Researcher: The target is the glucose-specific PTS component EIICBA from Corynebacterium, possibly just one domain of it: MSSKVQAPLAGAVIPMSEVKDEVFASGMVGAGVAVVPEATGTHTVVAPLDGTLQQVLPHAFIVLHESGAGVLVHVGIDTVELEGKGFEVHKAKGEAVRAGEPVVTIDAAAVSAAGYDLTCPVVAMQGTLGEVTSATQVNAGDTLYEVSA

The starting binder is a nanobody, numbered sequentially along its chain: QVQLQESGGGLVQTGGSLRLSCKASGRTSNISGMAWSRQAPGKQREFVASIRKRGDTTYYSGSVKGRFTVSRDNAKETVYLQMNDLKPEDSAVYYCAALLGNPGKSSPIFIVYWGRGTQVTVSS

Predicted starting complex, target first:
Amino acid sequence: MSSKVQAPLAGAVIPMSEVKDEVFASGMVGAGVAVVPEATGTHTVVAPLDGTLQQVLPHAFIVLHESGAGVLVHVGIDTVELEGKGFEVHKAKGEAVRAGEPVVTIDAAAVSAAGYDLTCPVVAMQGTLGEVTSATQVNAGDTLYEVSA
Amino acid sequence: QVQLQESGGGLVQTGGSLRLSCKASGRTSNISGMAWSRQAPGKQREFVASIRKRGDTTYYSGSVKGRFTVSRDNAKETVYLQMNDLKPEDSAVYYCAALLGNPGKSSPIFIVYWGRGTQVTVSS
Repeated sequence: MSSKVQAPLAGAVIPMSEVKDEVFASGMVGAGVAVVPEATGTHTVVAPLDGTLQQVLPHAFIVLHESGAGVLVHVGIDTVELEGKGFEVHKAKGEAVRAGEPVVTIDAAAVSAAGYDLTCPVVAMQGTLGEVTSATQVNAGDTLYEVSA
Repeated sequence: QVQLQESGGGLVQTGGSLRLSCKASGRTSNISGMAWSRQAPGKQREFVASIRKRGDTTYYSGSVKGRFTVSRDNAKETVYLQMNDLKPEDSAVYYCAALLGNPGKSSPIFIVYWGRGTQVTVSS
């Protein structure tokens, strides 16, 4: 059984191997794709699938689906260094979510101005990737890939 | 804490082979994956190959795919990189990395440990 993993925000789609961070690019966190949003305005980052928020931080969250699949959304690269500056968190650890529910909002203009890469890896930390989108641009809610536990 | 010890580097002729080893020690039970990266003088460190503990799934950079093979031995807490058909552009310090997975219990989301590296030199 597979589940659709939806884009958590709008942007350009790049392969994980093209993420400018060796840890993500290596695939050792998991397979997936990344979404590169516009460096202007604010972006609300939504849950990419139904589940339970296994972890929520200003710069990253993990959704655990009932199937056992787990998806990490990491908002920007090295953005843990901001210690929450430029982020607003809307959900708590342990909370149930449905795909499309807001989890965090990033002030993309401020974070980019601080010198941070806004690329957002969407990583299947638990599970096996199935079909991956051929789209190079997505809106929030568009399917990125399928995952099975 | 996790400690990583690379070995197996050295001097080899173009077209030759080497096998690198990386032994993990310490609190290794939470390791979810291991990887090899390399850094040549004057260049940024680049990904080479990785293997996840779950399913032994492997991933390779385009520059090494078909020539390098990553594997692991759970009993010895060791990951290997078999390097065949070596080219001068493969010359670099090779680093082992270990990722500690996050089953929802730690902050930050994951932790990465790096080894000290082993030198590989491929002569013309």

Where do they meet?

Modeller: All the structures and binding effects here come from computation, not experiment. The site centers on a hydrophobic target loop carrying Met28 and Val29. Binder Ala35 and Leu99 rest against it, while Ser50 and Arg52 hydrogen-bond to nearby target backbone. In CDR3, Ile109 covers target strands around Leu57 and Ile62, with Phe110 alongside. Framework Arg45 forms a salt bridge with target Glu22.

Researcher: What does S107P do? Ser107, in CDR3, only grazes target Leu57.

Modeller: It is computed to be about neutral, so the starting design remains the incumbent, the one each new mutant is built on. Proline sits more closely against Leu57, with no evident benefit.

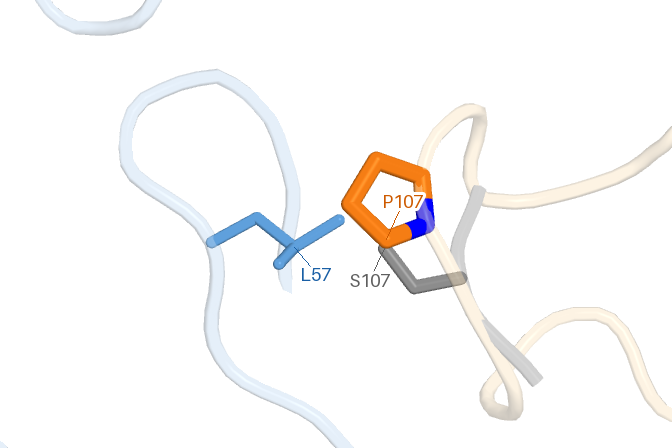
S107P beside target Leu57, with the old side chain gray, the new one orange and the target residue blue. Throughout, dashed lines are the polar contacts of just the one model drawn; the description keeps to bonds found in a majority of the models.

Researcher: And F110M? Phe110 lies against target Val23, Phe24, Val29 and Leu72.

Modeller: That is predicted to diminish binding sharply. No reliable pose emerges, so the new contacts are unknown. Methionine is hydrophobic too, which suggests that this patch needs the ring's breadth and rigidity.

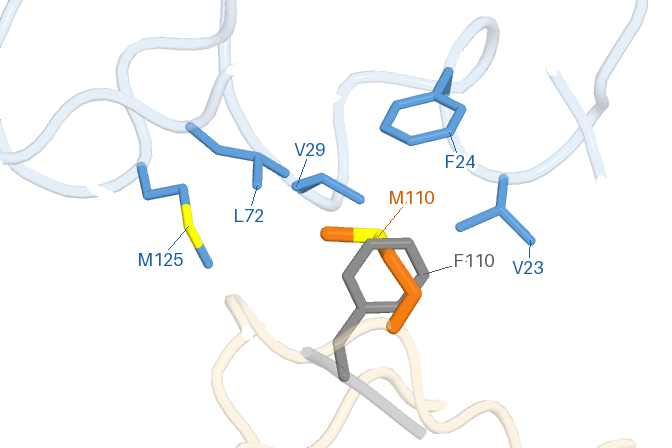
F110M laid onto the earlier pose, among target Val23, Phe24, Val29, Leu72 and Met125.

Researcher: Pro108 in CDR3 has no consistent target contact. How does P108S fare?

Modeller: It outperforms the incumbent in silico and replaces it. Serine merely brushes target Leu57, too little to explain the gain. Removing proline's backbone constraint may help the loop settle.

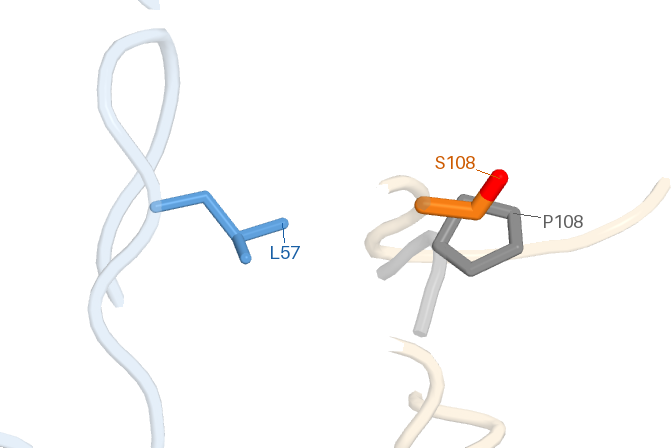
P108S next to target Leu57.

Researcher: What about G33S, G101Q and S107P together? Gly33 in CDR1 grazes target Met28. In CDR3, Gly101 has no stable partner, and Ser107 skims target Leu57, His59 and Val80.

Modeller: The trio is expected to enhance affinity and is carried forward. Ser33 rests on Met28 and hydrogen-bonds to its backbone, while Gln101 reaches target Met125. Pro107 keeps the same light contacts, and binder Arg45 stops packing against target Glu22. Since S107P was neutral earlier, the other swaps are likelier contributors, though neither is isolated.

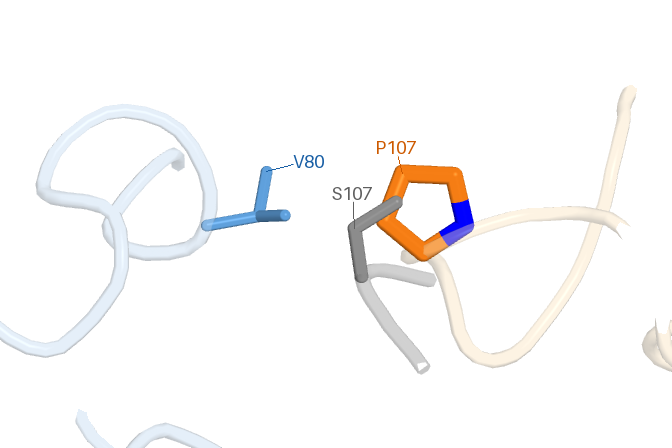
The S107P swap with target Val80.

Researcher: Take S33H, Y59F and S108R. Ser33 holds target Met28, Tyr59 in CDR2 lies on target Gly27, and Ser108 now brushes target Val80.

Modeller: This mutant underperforms badly in silico. His33 only skims target Met28 and Met125, Phe59 loses contact, and Arg108 leans on Val80. The pose shifts: binder Asn102 and Phe110 gain contacts, but Ser37, Ser50 and Arg52 lose hydrogen bonds to target Glu22, Ser26 and Met28. Histidine may be too bulky here, though any of the swaps could be responsible.

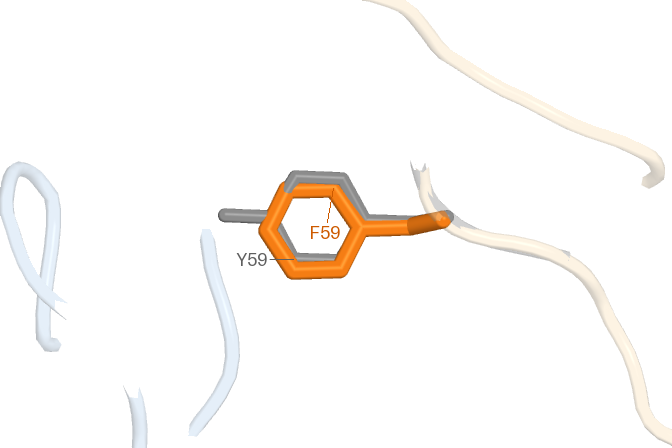
Y59F with the old binder laid onto the new pose and no target residue near enough to draw.

Researcher: How about Y59R, L99F and F110N? Tyr59 touches target Gly27, Leu99 in CDR3 meets target Met28 and Val29, and Phe110 covers target Val23, Phe24 and Val29.

Modeller: The combination is computed to be highly unfavorable, with no dependable pose. Losing the ring at 110 is a plausible cause given F110M, but the effects cannot be separated.

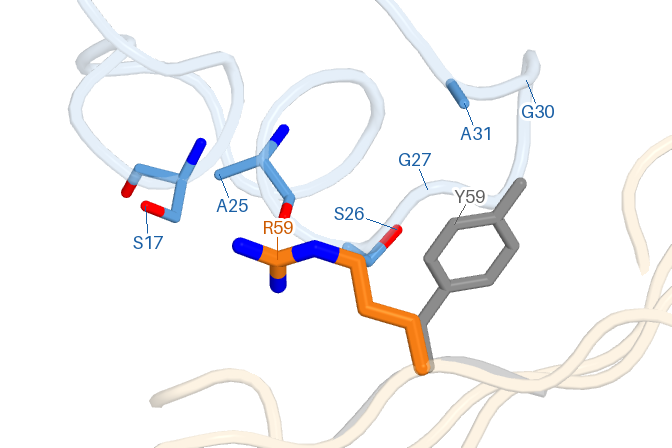
Y59R laid onto the earlier pose, near target Ser26, Gly27, Gly30 and Ala31.

Researcher: And F110R alone, at that same patch of target Val23, Phe24 and Val29?

Modeller: It is expected to reduce affinity greatly. Arginine keeps Val23 and Phe24 and forms a salt bridge with target Asp21, but gives up Val29. A charge pair at the rim apparently cannot repay poorer coverage of the hydrophobic surface.

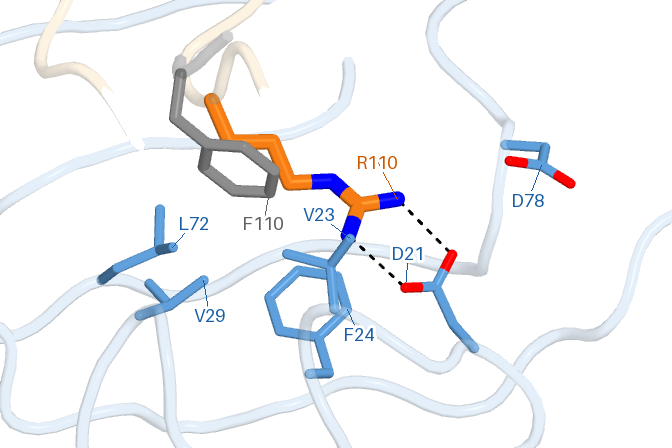
F110R among target Asp21, Val23, Phe24, Val29, Leu72 and Asp78.

Researcher: What happens with S33G, R54K and Y59F? Ser33 bonds to target Met28, Arg54 in CDR2 grazes target Gln126, and Tyr59 rests on target Gly27.

Modeller: The mutant underperforms in silico, so the incumbent stays. Gly33 and Lys54 make no lasting contact, although Phe59 touches target Gly27 and Ala31 and binder Arg45 regains its packing with target Glu22. That fits a useful role for Ser33's hydrogen bond without proving it.

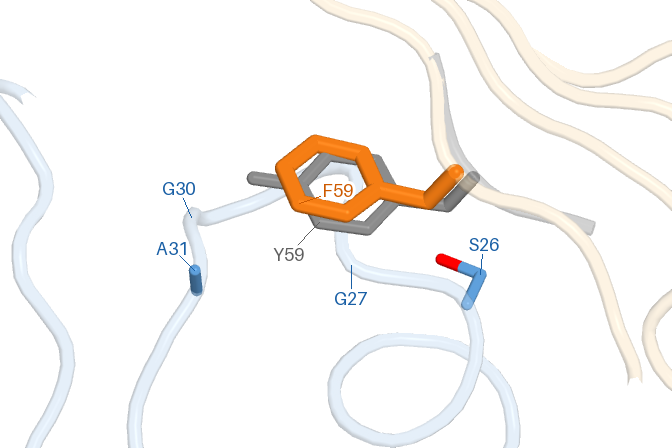
Y59F beside target Ser26, Gly27, Gly30 and Ala31.

Researcher: P103D and K105D change CDR3 residues with no regular target contact. What follows?

Modeller: The pair is predicted to boost binding, and both swaps are kept. Asp103 just reaches target Lys93, while Asp105 stays free. A more negative loop may suit that lysine's surroundings, but direct contacts explain little.

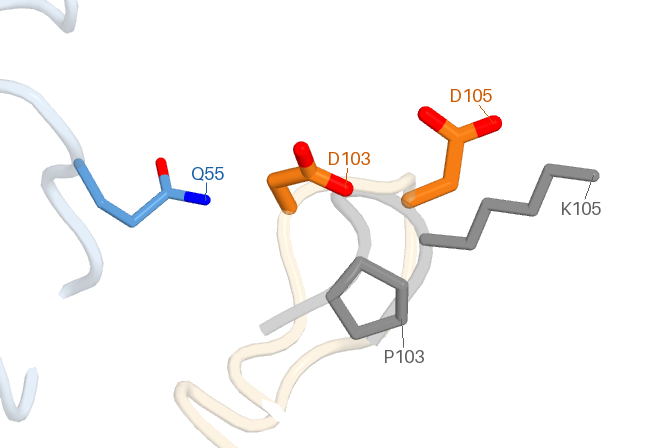
P103D and K105D near target Gln55, with the old binder laid onto the new pose.

Researcher: Ala35 in CDR1 sits against target Met28. What does A35F do?

Modeller: It is computed to be strongly unfavorable. Phenylalanine still touches Met28, binder Phe47 and Arg52 join it there, and Leu99 gains target Val23. However, binder Ser50 loses its bond to the target's Ser26 backbone, and Val112 leaves Val23. The ring probably crowds a space sized for a methyl group.

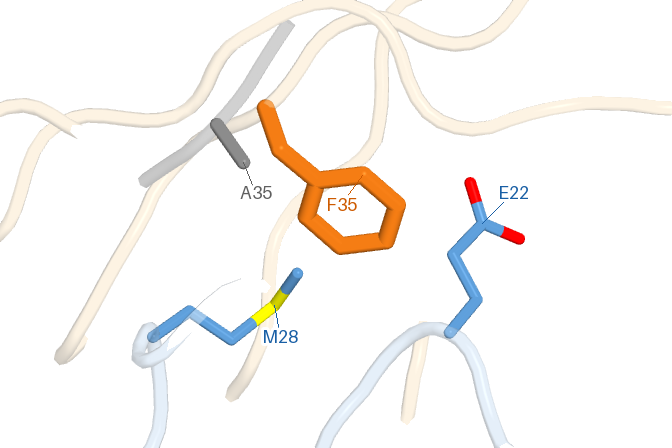
A35F with target Glu22 and Met28.

Researcher: Consider S32H, S106A and V112L. Ser32 in CDR1 has no settled contact. In CDR3, Ser106 skims target Leu57 and Val112 touches target Val23.

Modeller: Together they are expected to enhance affinity, giving a new incumbent. His32 hydrogen-bonds to the target's Val29 backbone and lies against Val29 and Met125. Leu112 meets target Met28, and Ala106 still only skims Leu57. Binder Leu99 picks up Val23, and the Asn102 backbone bonds to target Gln55. Fuller enclosure of the central loop may explain the gain, which belongs to the set.

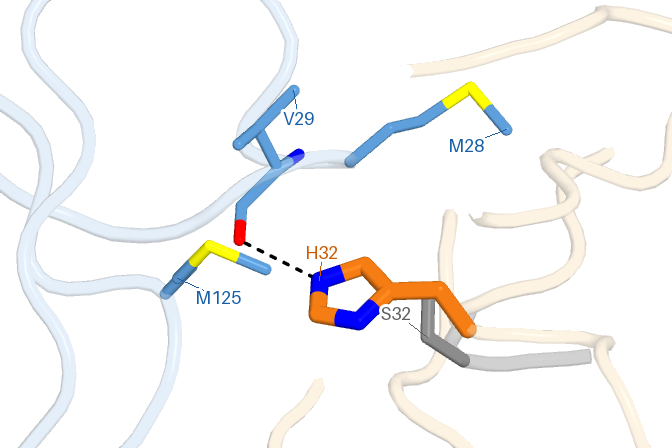
S32H beside target Met28, Val29 and Met125.

Researcher: And A35T with F110V? Ala35 contacts target Met28, while Phe110 now lies on target Val29 and Met125.

Modeller: These swaps are predicted to diminish binding severely, leaving no trustworthy pose. Threonine may crowd Met28, and valine may be too short to replace the ring. Either would fit the earlier mutants.

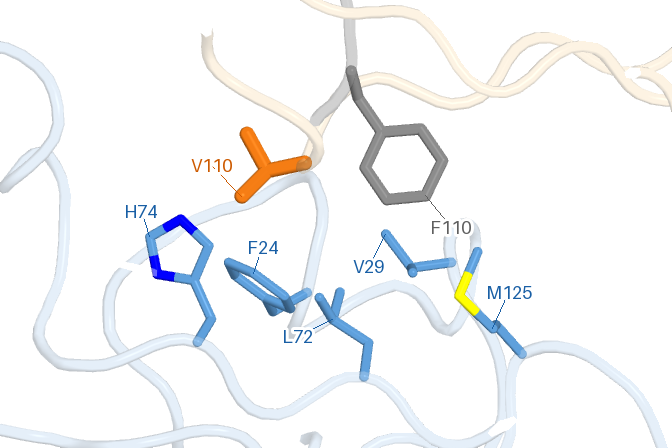
F110V among target Phe24, Val29, Leu72, His74 and Met125.

Researcher: What about L99I? Leu99 spans target Val23, Met28 and Val29.

Modeller: It underperforms by a wide margin in silico. Isoleucine retains only Met28, and binder Leu112 loses its own contact with that residue. Size and hydrophobicity hardly change, so shape is the likely cause: isoleucine branches closer to the backbone.

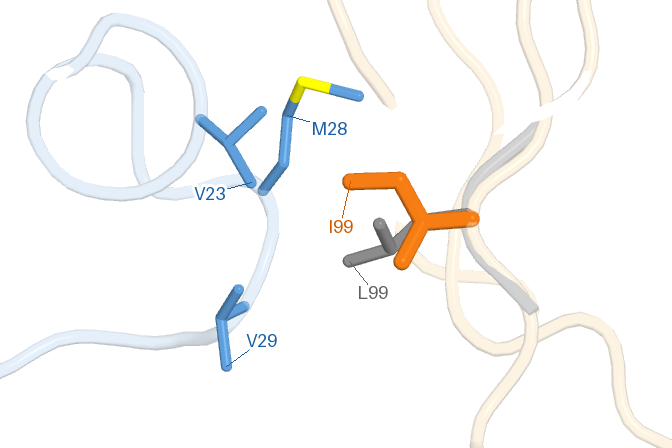
L99I against target Val23, Met28 and Val29.

Researcher: In the incumbent, Gln101 hydrogen-bonds to target Gln54. How does Q101P fare?

Modeller: The swap is computed to be unfavorable. Proline has no persistent contact, and neighboring Asn102 loses its backbone bond to target Gln55, although binder Pro107 settles against target Val80. Proline removes the side-chain amide and may also bend the loop.

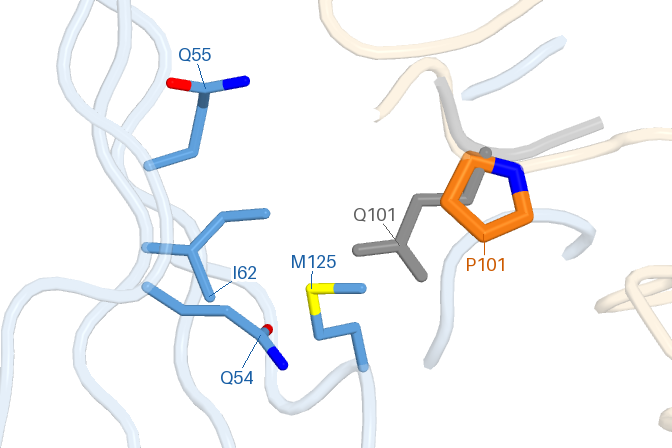
Q101P near target Gln54, Gln55, Ile62 and Met125.

Researcher: What does F110N do by itself, where the ring meets target Val29 and Met125?

Modeller: It is expected to reduce affinity steeply, and no credible pose results. Here the swap is isolated, supporting the inference that a small polar amide cannot stand in for the ring.

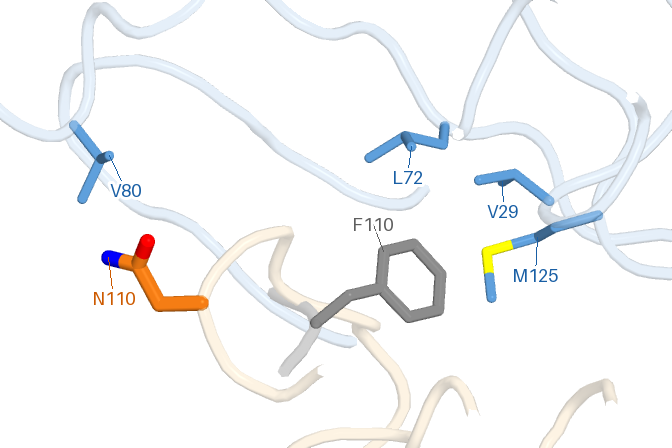
F110N laid onto the earlier pose, with target Val29, Leu72, Val80 and Met125.

Researcher: And Q101L, at the glutamine that bonds to target Gln54?

Modeller: That mutant underperforms in silico. Leucine rests on target Met125, while binder Phe110 trades Met125 for target Val23 and Phe24, and the Gly104 backbone bonds to target Gln55. With the proline result, this suggests that glutamine's polar end is useful.

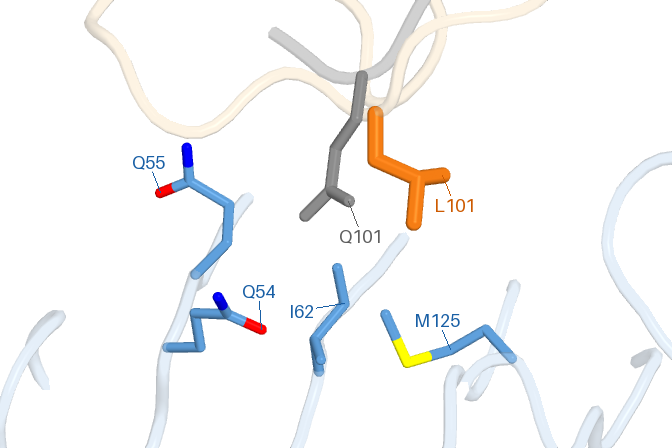
Q101L near target Gln54, Gln55, Ile62 and Met125.

Researcher: His32 bonds to the target's Val29 backbone and touches Val29 and Met125. What about H32Y?

Modeller: It is predicted to diminish binding, so histidine stays. Tyrosine preserves those contacts and adds a bond to the Met125 backbone, but binder Ile109 loses target Leu72. The larger ring may disturb the fit elsewhere, since the local contacts do not explain the loss.

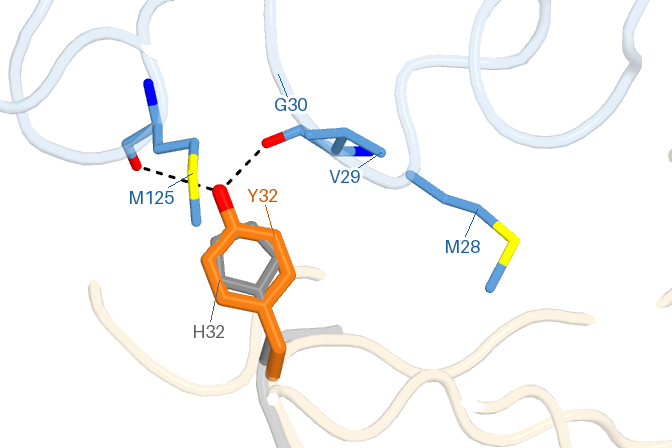
H32Y beside target Met28, Val29, Gly30 and Met125.

Researcher: Arg52 in CDR2 hydrogen-bonds to the target backbone at Val29 and Met125. What does R52I do?

Modeller: It is computed to be favorable and is kept. Isoleucine gives up those bonds and nestles against target Met28. With binder His32 already bonding to Val29, nonpolar cover for the methionine may be worth more than a charged group that must shed water.

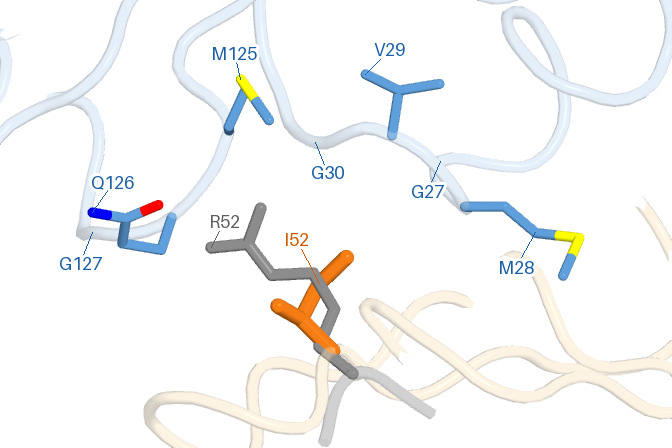
R52I among target residues including Met28, Val29, Met125 and Gln126.

Researcher: Which design comes out best overall?

Modeller: That last mutant, which far outperforms the start in silico and has a confidently predicted interface. It carries S32H, G33S, R52I, G101Q, P103D, K105D, S106A, S107P, P108S and V112L.

Its sequence is: QVQLQESGGGLVQTGGSLRLSCKASGRTSNIHSMAWSRQAPGKQREFVASIIKRGDTTYYSGSVKGRFTVSRDNAKETVYLQMNDLKPEDSAVYYCAALLQNDGDAPSIFILYWGRGTQVTVSS

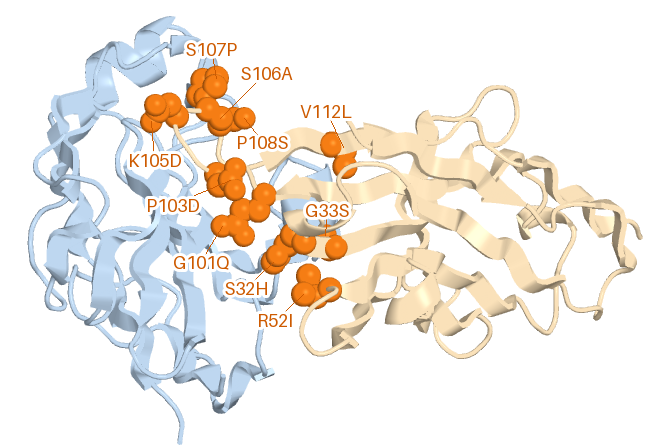
The final complex, with the target pale blue, the binder pale orange and side chains that differ from the start as orange spheres.

Researcher: So what does this target want from a binder?

Modeller: The predictions favor a closely fitted hydrophobic collar around target Met28 and Val29. On the binder, that means a small alanine at 35, isoleucine at 52, leucines at 99 and 112, and phenylalanine at 110, where every replacement tried fares far worse. Ile109 covers the neighboring target strands, though no swap tests it.

They also favor neutral hydrogen-bonding groups facing the target backbone: binder His32, Ser33, Ser50 and Tyr59 pair with target Val29, Met28, Ser26 and Ala31, respectively. In CDR3, glutamine is preferred to leucine or proline at 101. Serine at 108 and the aspartate pair at 103 and 105 help despite little direct contact.

They argue against bulk at binder position 35, a branch near the backbone at 99, tyrosine at 32 and losing the ring at 110. An added salt bridge or hydrogen bond is not expected to make up for a poorer hydrophobic fit.